The target is the acyl-CoA thioesterase-like N-terminal HotDog domain-containing protein of Pseudorhodoferax sp. Leaf274, or possibly one domain of it. The site covers a helix near its N-terminus, the following loop and a nearby strand.

Target sequence: MVAGFAESAATLHLIEAIGGAKFPKCIDFSIDYLRSGRPEDTYASCEIVRLGARVALVQVRCWQGKGPDQPITVARGNFLLTEANP

Starting design, an 81-residue minibinder: DFFKYFFDEEDDDDDDGFLFRGNEEVFAPKEMYKKMLRRLQRIIKRIKERPDSEGKEEYLKQLKEFYKRIQREMKEYERNQ

The binder's second and third helices lie against target Phe5, Leu12, Ile15 and Phe23, while its first strand pairs with target Thr42 and Ala44. All structures and effects on binding here are computed, not measured. Each variant is built on and compared with the best design so far, and its replacements are dropped unless noted.

Arg50→Thr/Ile70→Gln replaces binder residues that just graze target Gly20 and Ser8, respectively. With this variant, binding is expected to decrease sharply. Thr50 has no lasting contact, Gln70 hydrogen-bonds to target Ser8, and the binder docks differently. Such small local changes hardly explain the loss.

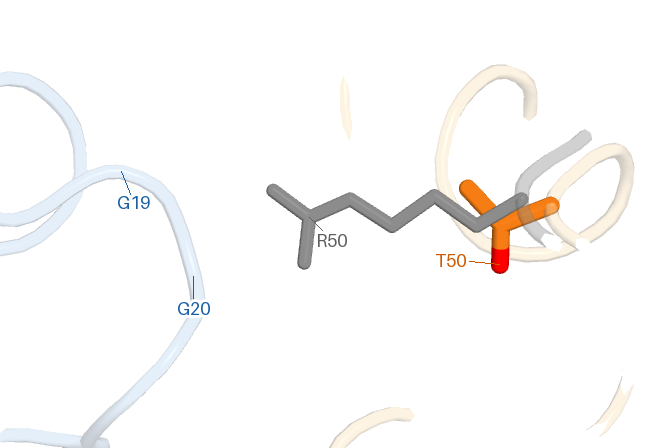
Arg50→Thr near target Gly19 and Gly20, with the old side chain gray, the new one orange and target residues blue. In every panel, a dashed line is a polar contact in that particular model; a bond that most other predictions lack is treated as absent in the text.

Arg21→Lys/Glu54→Gln/Tyr59→Trp alters a salt bridge to target Asp41, a contact with target Asn85, and a third-helix ring lying along the target's Gly20–Phe23 loop. There is reason to expect much weaker binding. Lys21 loses the bridge, Gln54 meets target Pro86, and Trp59 hydrogen-bonds to the target's Gly20 backbone and reaches Ala84. Binder Phe66 leaves target Phe23, perhaps because the larger ring displaces the helix.

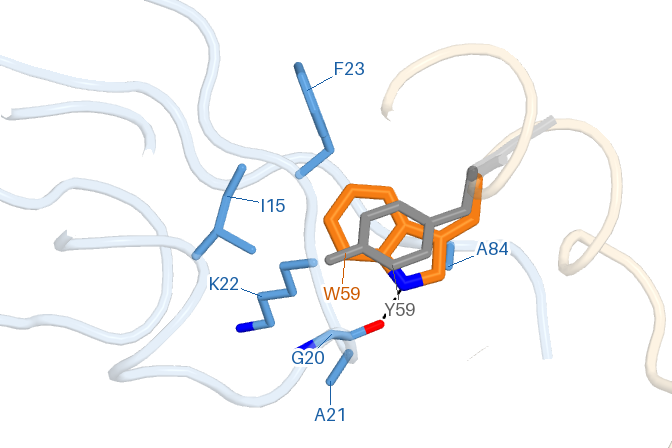
Tyr59→Trp with target Ile15, Gly20 to Phe23 and Ala84.

In Phe3→Met/Phe18→Asp/Arg69→Ile, Phe3 has no steady partner, Phe18 contacts target Phe5 and Ala9 and pairs with Ala44, and Arg69 skims the target helix. Modelled in complex, the variant seems to bind about as well as before. None of the new residues holds a contact, but in the shifted pose binder Met32 reaches target Ala44 and binder Tyr77 reaches target Met1, which may compensate.

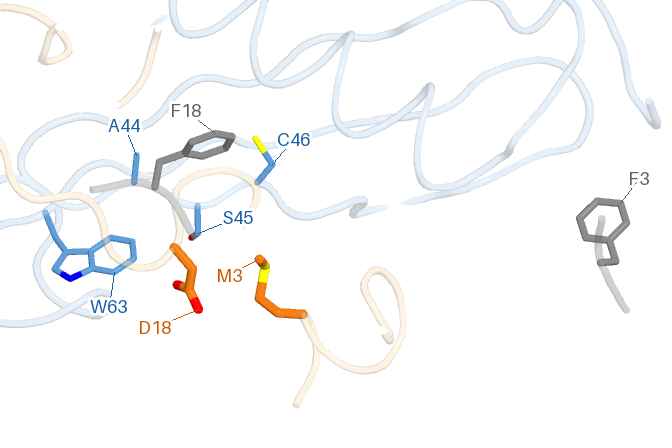
Phe18→Asp and Phe3→Met, the old binder overlaid on the new pose, with target Ala44, Ser45, Cys46 and Trp63.

Leu19→His/Gln62→Glu changes a strand residue resting on target Tyr43 and a third-helix residue against target Phe23. Binding is predicted to increase, and both replacements are carried forward. His19 has no steady partner, whereas Glu62 keeps the Phe23 contact and adds a salt bridge to target Lys25. That charge pair is the likelier cause, although the pose also shifts and binder Arg21 loses its bridge.

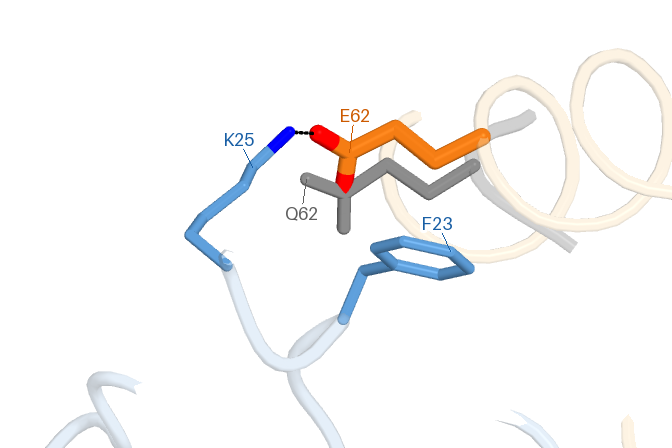
Gln62→Glu with target Phe23 and Lys25.

Asp8→Thr/Asp14→Asn/Tyr59→His combines two loop positions lacking steady contacts with the tyrosine against target Ala21, Lys22 and Phe23. We can expect this to make binding much weaker. The loop residues stay unengaged, and His59 retains the tyrosine's partners and adds target Gly20. The contacts offer no clear explanation, though the smaller, more polar ring may cover this surface less well.

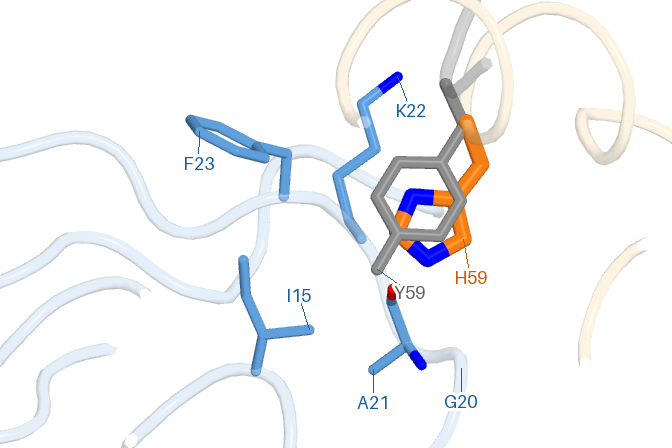
Tyr59→His with target Ile15 and Gly20 to Phe23.

Arg39→Tyr/Leu40→Gln/Tyr59→Asp changes that tyrosine along with two second-helix residues touching target Leu12, of which Arg39 also bridges to target Glu16. The modelled variant appears to be a far weaker binder. In a different pose, Tyr39 touches Glu16 without pairing charges, Gln40 loses contact, and Asp59 keeps only target Phe23. Losing both nonpolar cover and a salt bridge is the probable cost.

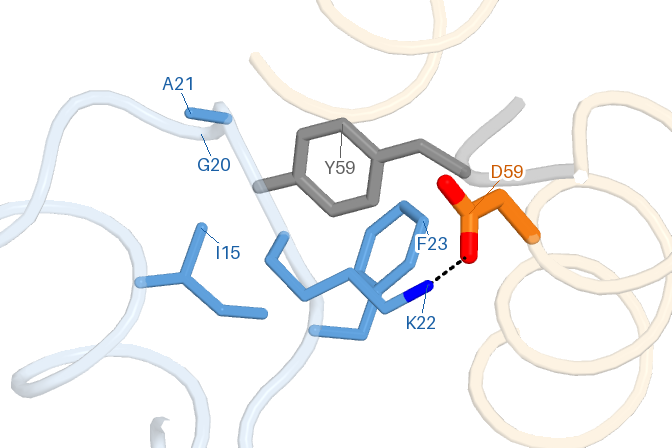
Tyr59→Asp with target Ile15 and Gly20 to Phe23.

Phe18→Tyr/Pro29→Met/Ile43→Val replaces two residues with no steady contact in the current pose, and an isoleucine against target Ile15 and Glu16. Binding is expected to increase, and this becomes the best design so far. Tyr18 meets target Phe5 and Ala9 and restores backbone pairing with Ala44, while Val43 keeps only Ile15. Met29 and binder Phe20 also settle against target Phe5, so fuller burial of that ring plausibly drives the gain.

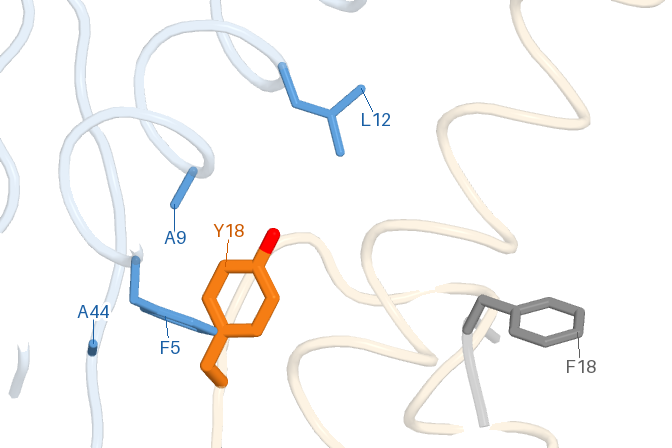
Phe18→Tyr, the old binder overlaid on the new pose, with target Phe5, Ala9, Leu12 and Ala44.

Tyr18→Met/His19→Gln/Arg69→Trp replaces that tyrosine, a histidine now hydrogen-bonded to target Asp41 and touching Tyr43, and an unengaged arginine. There are grounds to expect weaker binding. Met18 and Gln19 hold no contacts, Trp69 only brushes target Ser8, and binder Phe20 loses target Phe5 and Thr42. The strand seems to come away as a unit.

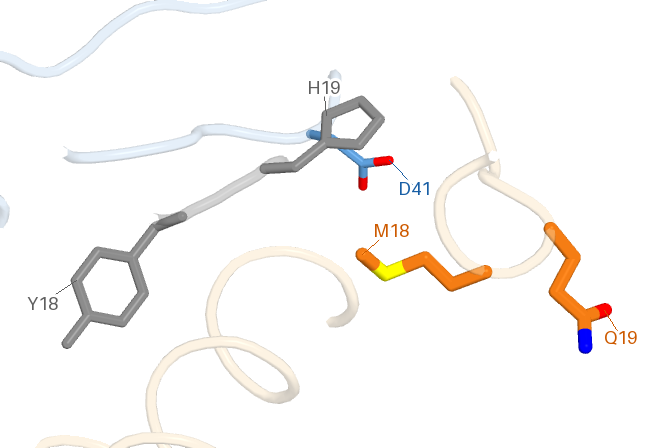
Tyr18→Met and His19→Gln, the old binder overlaid on the new pose, with target Asp41.

His19→Phe/Glu62→Lys/Glu73→Asp changes the binder's partners for target Asp41, Lys25 and Ser8, respectively. In the modelled complex this looks like a much weaker binder. Phe19 disengages, as does binder Tyr18, Lys62 keeps target Phe23 but loses the salt bridge, and Asp73 scarcely reaches Ser8. Several polar links fail together, and a positive charge near target Lys25 probably adds to the cost.

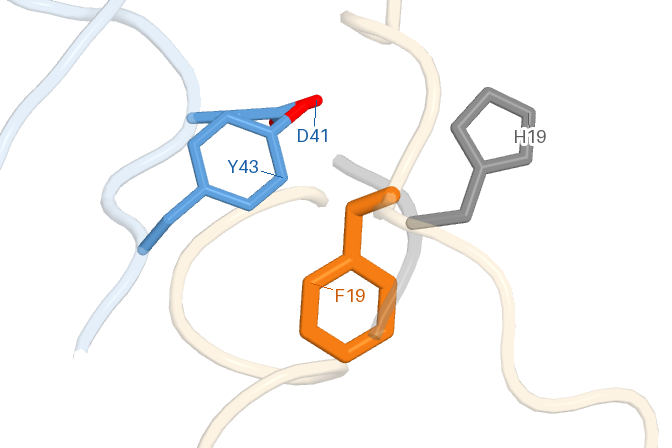
His19→Phe, the old binder overlaid on the new pose, with target Asp41 and Tyr43.

His19→Lys/Phe20→Thr/Phe66→Ile alters the histidine at target Asp41, the strand ring against target Phe5 and Thr42, and a third-helix ring spanning target Ser8, Thr11, Leu12, Ile15 and Phe23. Binding is predicted to fall steeply. Binder residues 18 to 20 lose their hold, and Ile66 reaches only Phe23, presumably being too small to span the patch. New hydrogen bonds from binder Asn23 to target His13 and Ile48 apparently cannot compensate.

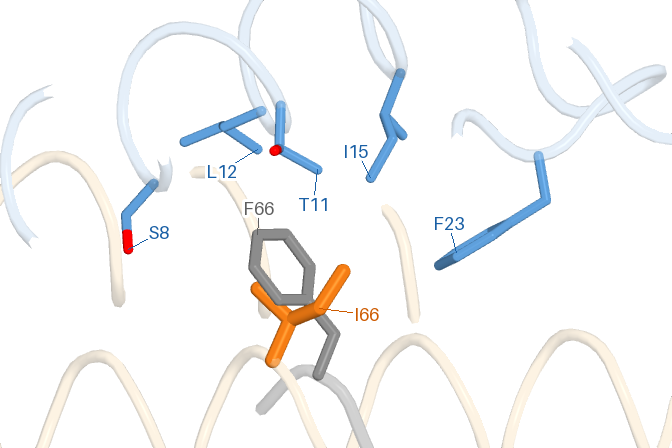
Phe66→Ile with target Ser8, Thr11, Leu12, Ile15 and Phe23.

Tyr59→Trp/Ile70→Pro/Glu73→Ile changes third-helix residues that respectively line the target's Ala21–Phe23 loop, graze its Ser8, and hydrogen-bond to that serine. There is reason to expect far weaker binding. No reliable pose emerges, so new contacts cannot be assigned. Proline within a helix removes a backbone hydrogen bond and may distort this whole binding face.

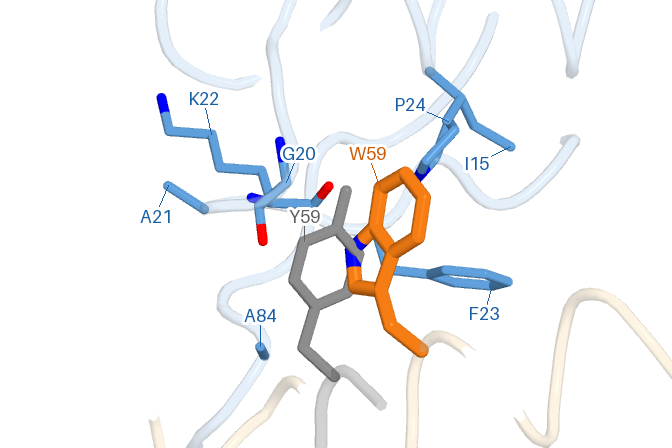
Tyr59→Trp with target Ile15, Gly20 to Pro24 and Ala84.

Glu62→Asp/Phe66→Tyr/Glu73→Lys alters the bridge to target Lys25, the ring over the target helix, and the glutamate at target Gly4 and Ser8. As modelled, the variant seems a weaker binder. Asp62 loses the bridge, and Tyr66 hydrogen-bonds to the target's Ser8 backbone but gives up Leu12 and Ile15. Lys73 hydrogen-bonds to both Gly4 and Ser8, so the other two replacements are the likelier liabilities.

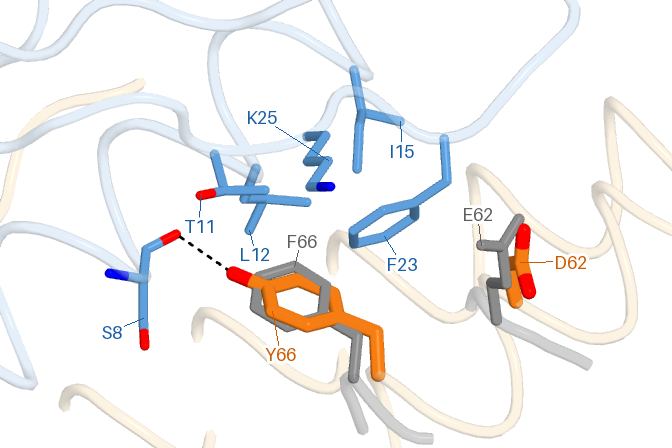
Phe66→Tyr and Glu62→Asp with target Ser8, Thr11, Leu12, Ile15, Phe23 and Lys25.

Asp16→Tyr/Phe20→Tyr/Arg50→Lys replaces a loop residue skimming target His13, the ring against target Phe5 and Thr42, and an arginine now hydrogen-bonded to the target's Gly19 and Gly20 backbone. Binding is expected to decrease greatly. Neither new tyrosine holds a contact, binder Tyr18 detaches, and Lys50 merely brushes Gly19. The hydroxyl at 20 may fit poorly, and lysine probably cannot reproduce arginine's spread of hydrogen-bond donors.

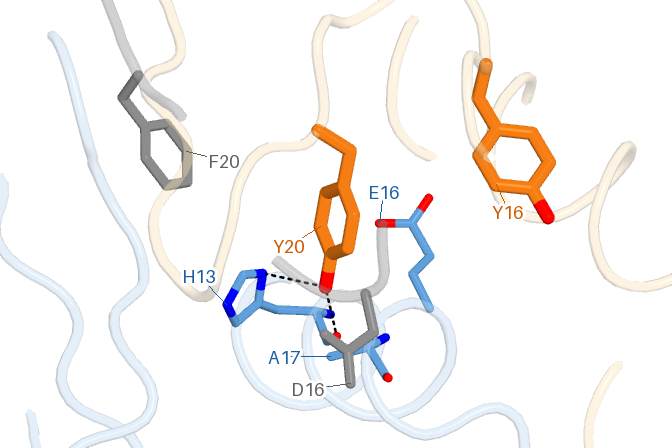
Phe20→Tyr and Asp16→Tyr, the old binder overlaid on the new pose, with target His13, Glu16 and Ala17.

Glu62→Asp/Ile70→Trp/Glu73→Asp shortens the glutamates bonded to target Lys25 and Ser8 and enlarges an isoleucine grazing Ser8. We can expect much weaker binding. Both aspartates lose those bonds, presumably for lack of reach. Trp70 meets target Phe5 and Ser8, but the pose shifts, breaking hydrogen bonds to target Asp41 and bringing binder Glu58 near the like-charged target Glu83.

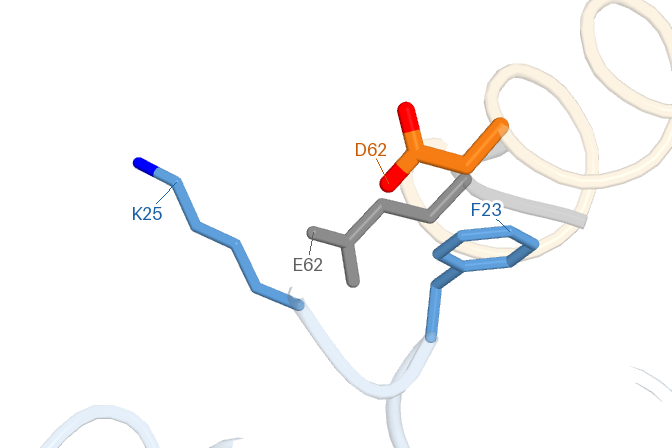
Glu62→Asp with target Phe23 and Lys25.

Asp8→Glu/Gly55→Glu/Glu76→Asp changes one loop and two third-helix positions, none in steady contact with the target. The modelled variant appears to be a stronger binder, and all three replacements are carried forward. Only Glu55 gains a partner, target Ala21. That contact may help, as may exchanging a flexible glycine for a residue that favors helix, though neither effect is isolated.

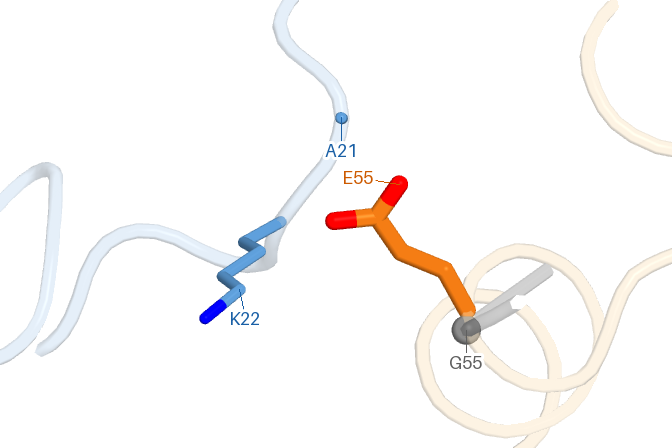
Gly55→Glu with target Ala21 and Lys22.

Glu10→Pro/Asp16→Gly/Phe20→Val replaces an unengaged loop residue, another skimming target His13, and the ring now against target Met1, Phe5 and Thr42. Binding is predicted to decrease. Pro10 stays unengaged and Gly16 brushes target Ser45 and Cys46. Val20 preserves the backbone bond to Thr42 but loses the ring's packing, which is the likely cost.

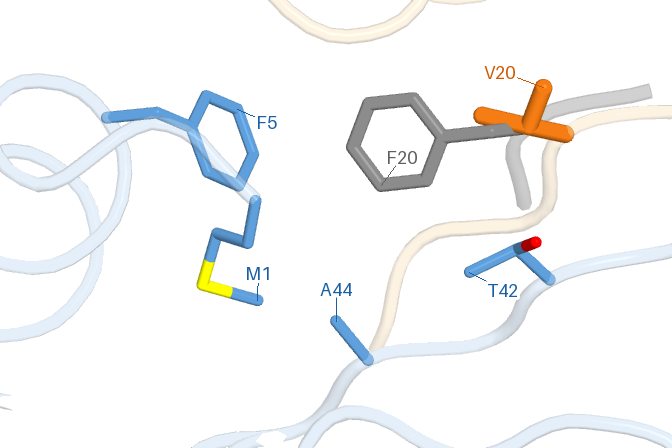
Phe20→Val with target Met1, Phe5, Thr42 and Ala44.

Gly17→Phe/Phe20→Val changes the same ring along with a loop glycine that grazes target Ala44. There is reason to expect weaker binding. Phe17 finds target Ser45 and Trp63, yet Val20 again keeps only its backbone bond. The same loss with different accompanying replacements suggests that the ring at 20 matters in its own right.

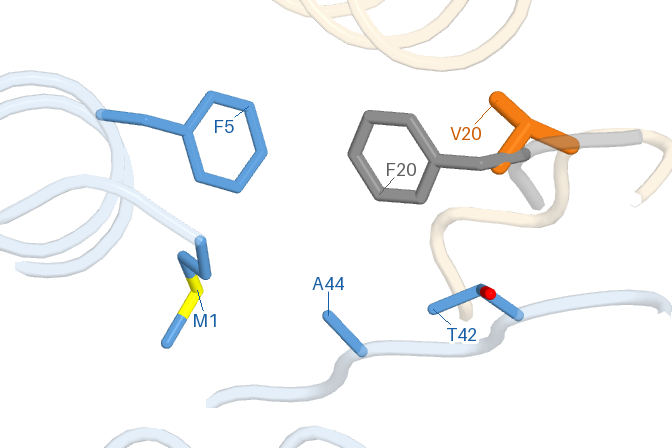
Phe20→Val shown against target Met1, Phe5, Thr42 and Ala44.

The best design overall carries Asp8→Glu/Phe18→Tyr/Leu19→His/Pro29→Met/Ile43→Val/Gly55→Glu/Gln62→Glu/Glu76→Asp. It is predicted to bind far better than the starting design, with a confidently modelled interface.

Final sequence: DFFKYFFEEEDDDDDDGYHFRGNEEVFAMKEMYKKMLRRLQRVIKRIKERPDSEEKEEYLKELKEFYKRIQREMKDYERNQ

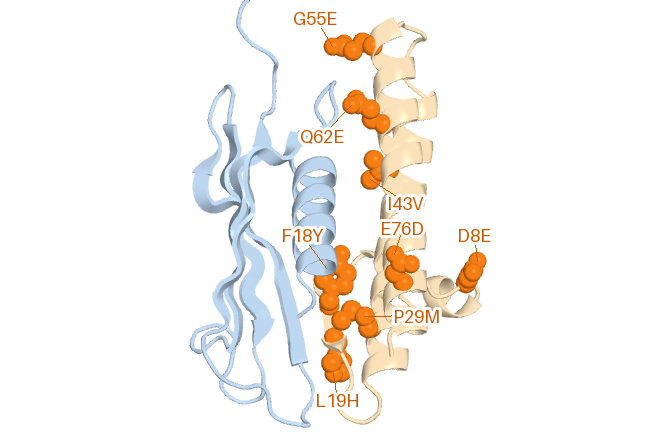
The final complex, with the target pale blue, the binder pale orange and side chains that differ from the start as orange spheres.

The predictions favor a binder that covers the target's nonpolar surface and pairs with its strand. Target Phe5 wants aromatic and methionine neighbors, supplied by binder Tyr18, Phe20, Met29, Met32, Tyr33 and Met36. Binder residues 18 and 20 also make backbone bonds to target Ala44 and Thr42, with His19 between them bonding to target Asp41. Target Leu12, Ile15 and Phe23 suit phenylalanine at binder position 66, supported by aliphatic side chains at 40, 43 and 63, while the target's Ala21–Phe23 loop suits tyrosine at 59 and accommodates glutamate at 55.

Around this core, the predictions favor long polar side chains: binder Glu62 for target Lys25, Arg39 for target Glu16, Arg50 for the target's Gly19–Gly20 backbone, and Glu73 for target Ser8. They argue against shortening the glutamates at 62 and 73, reversing the charge at 62, putting proline within the third helix, or exchanging the rings at 20, 59 and 66, even for the other aromatics tried. Because replacements always come in groups, each single-position preference remains an inference.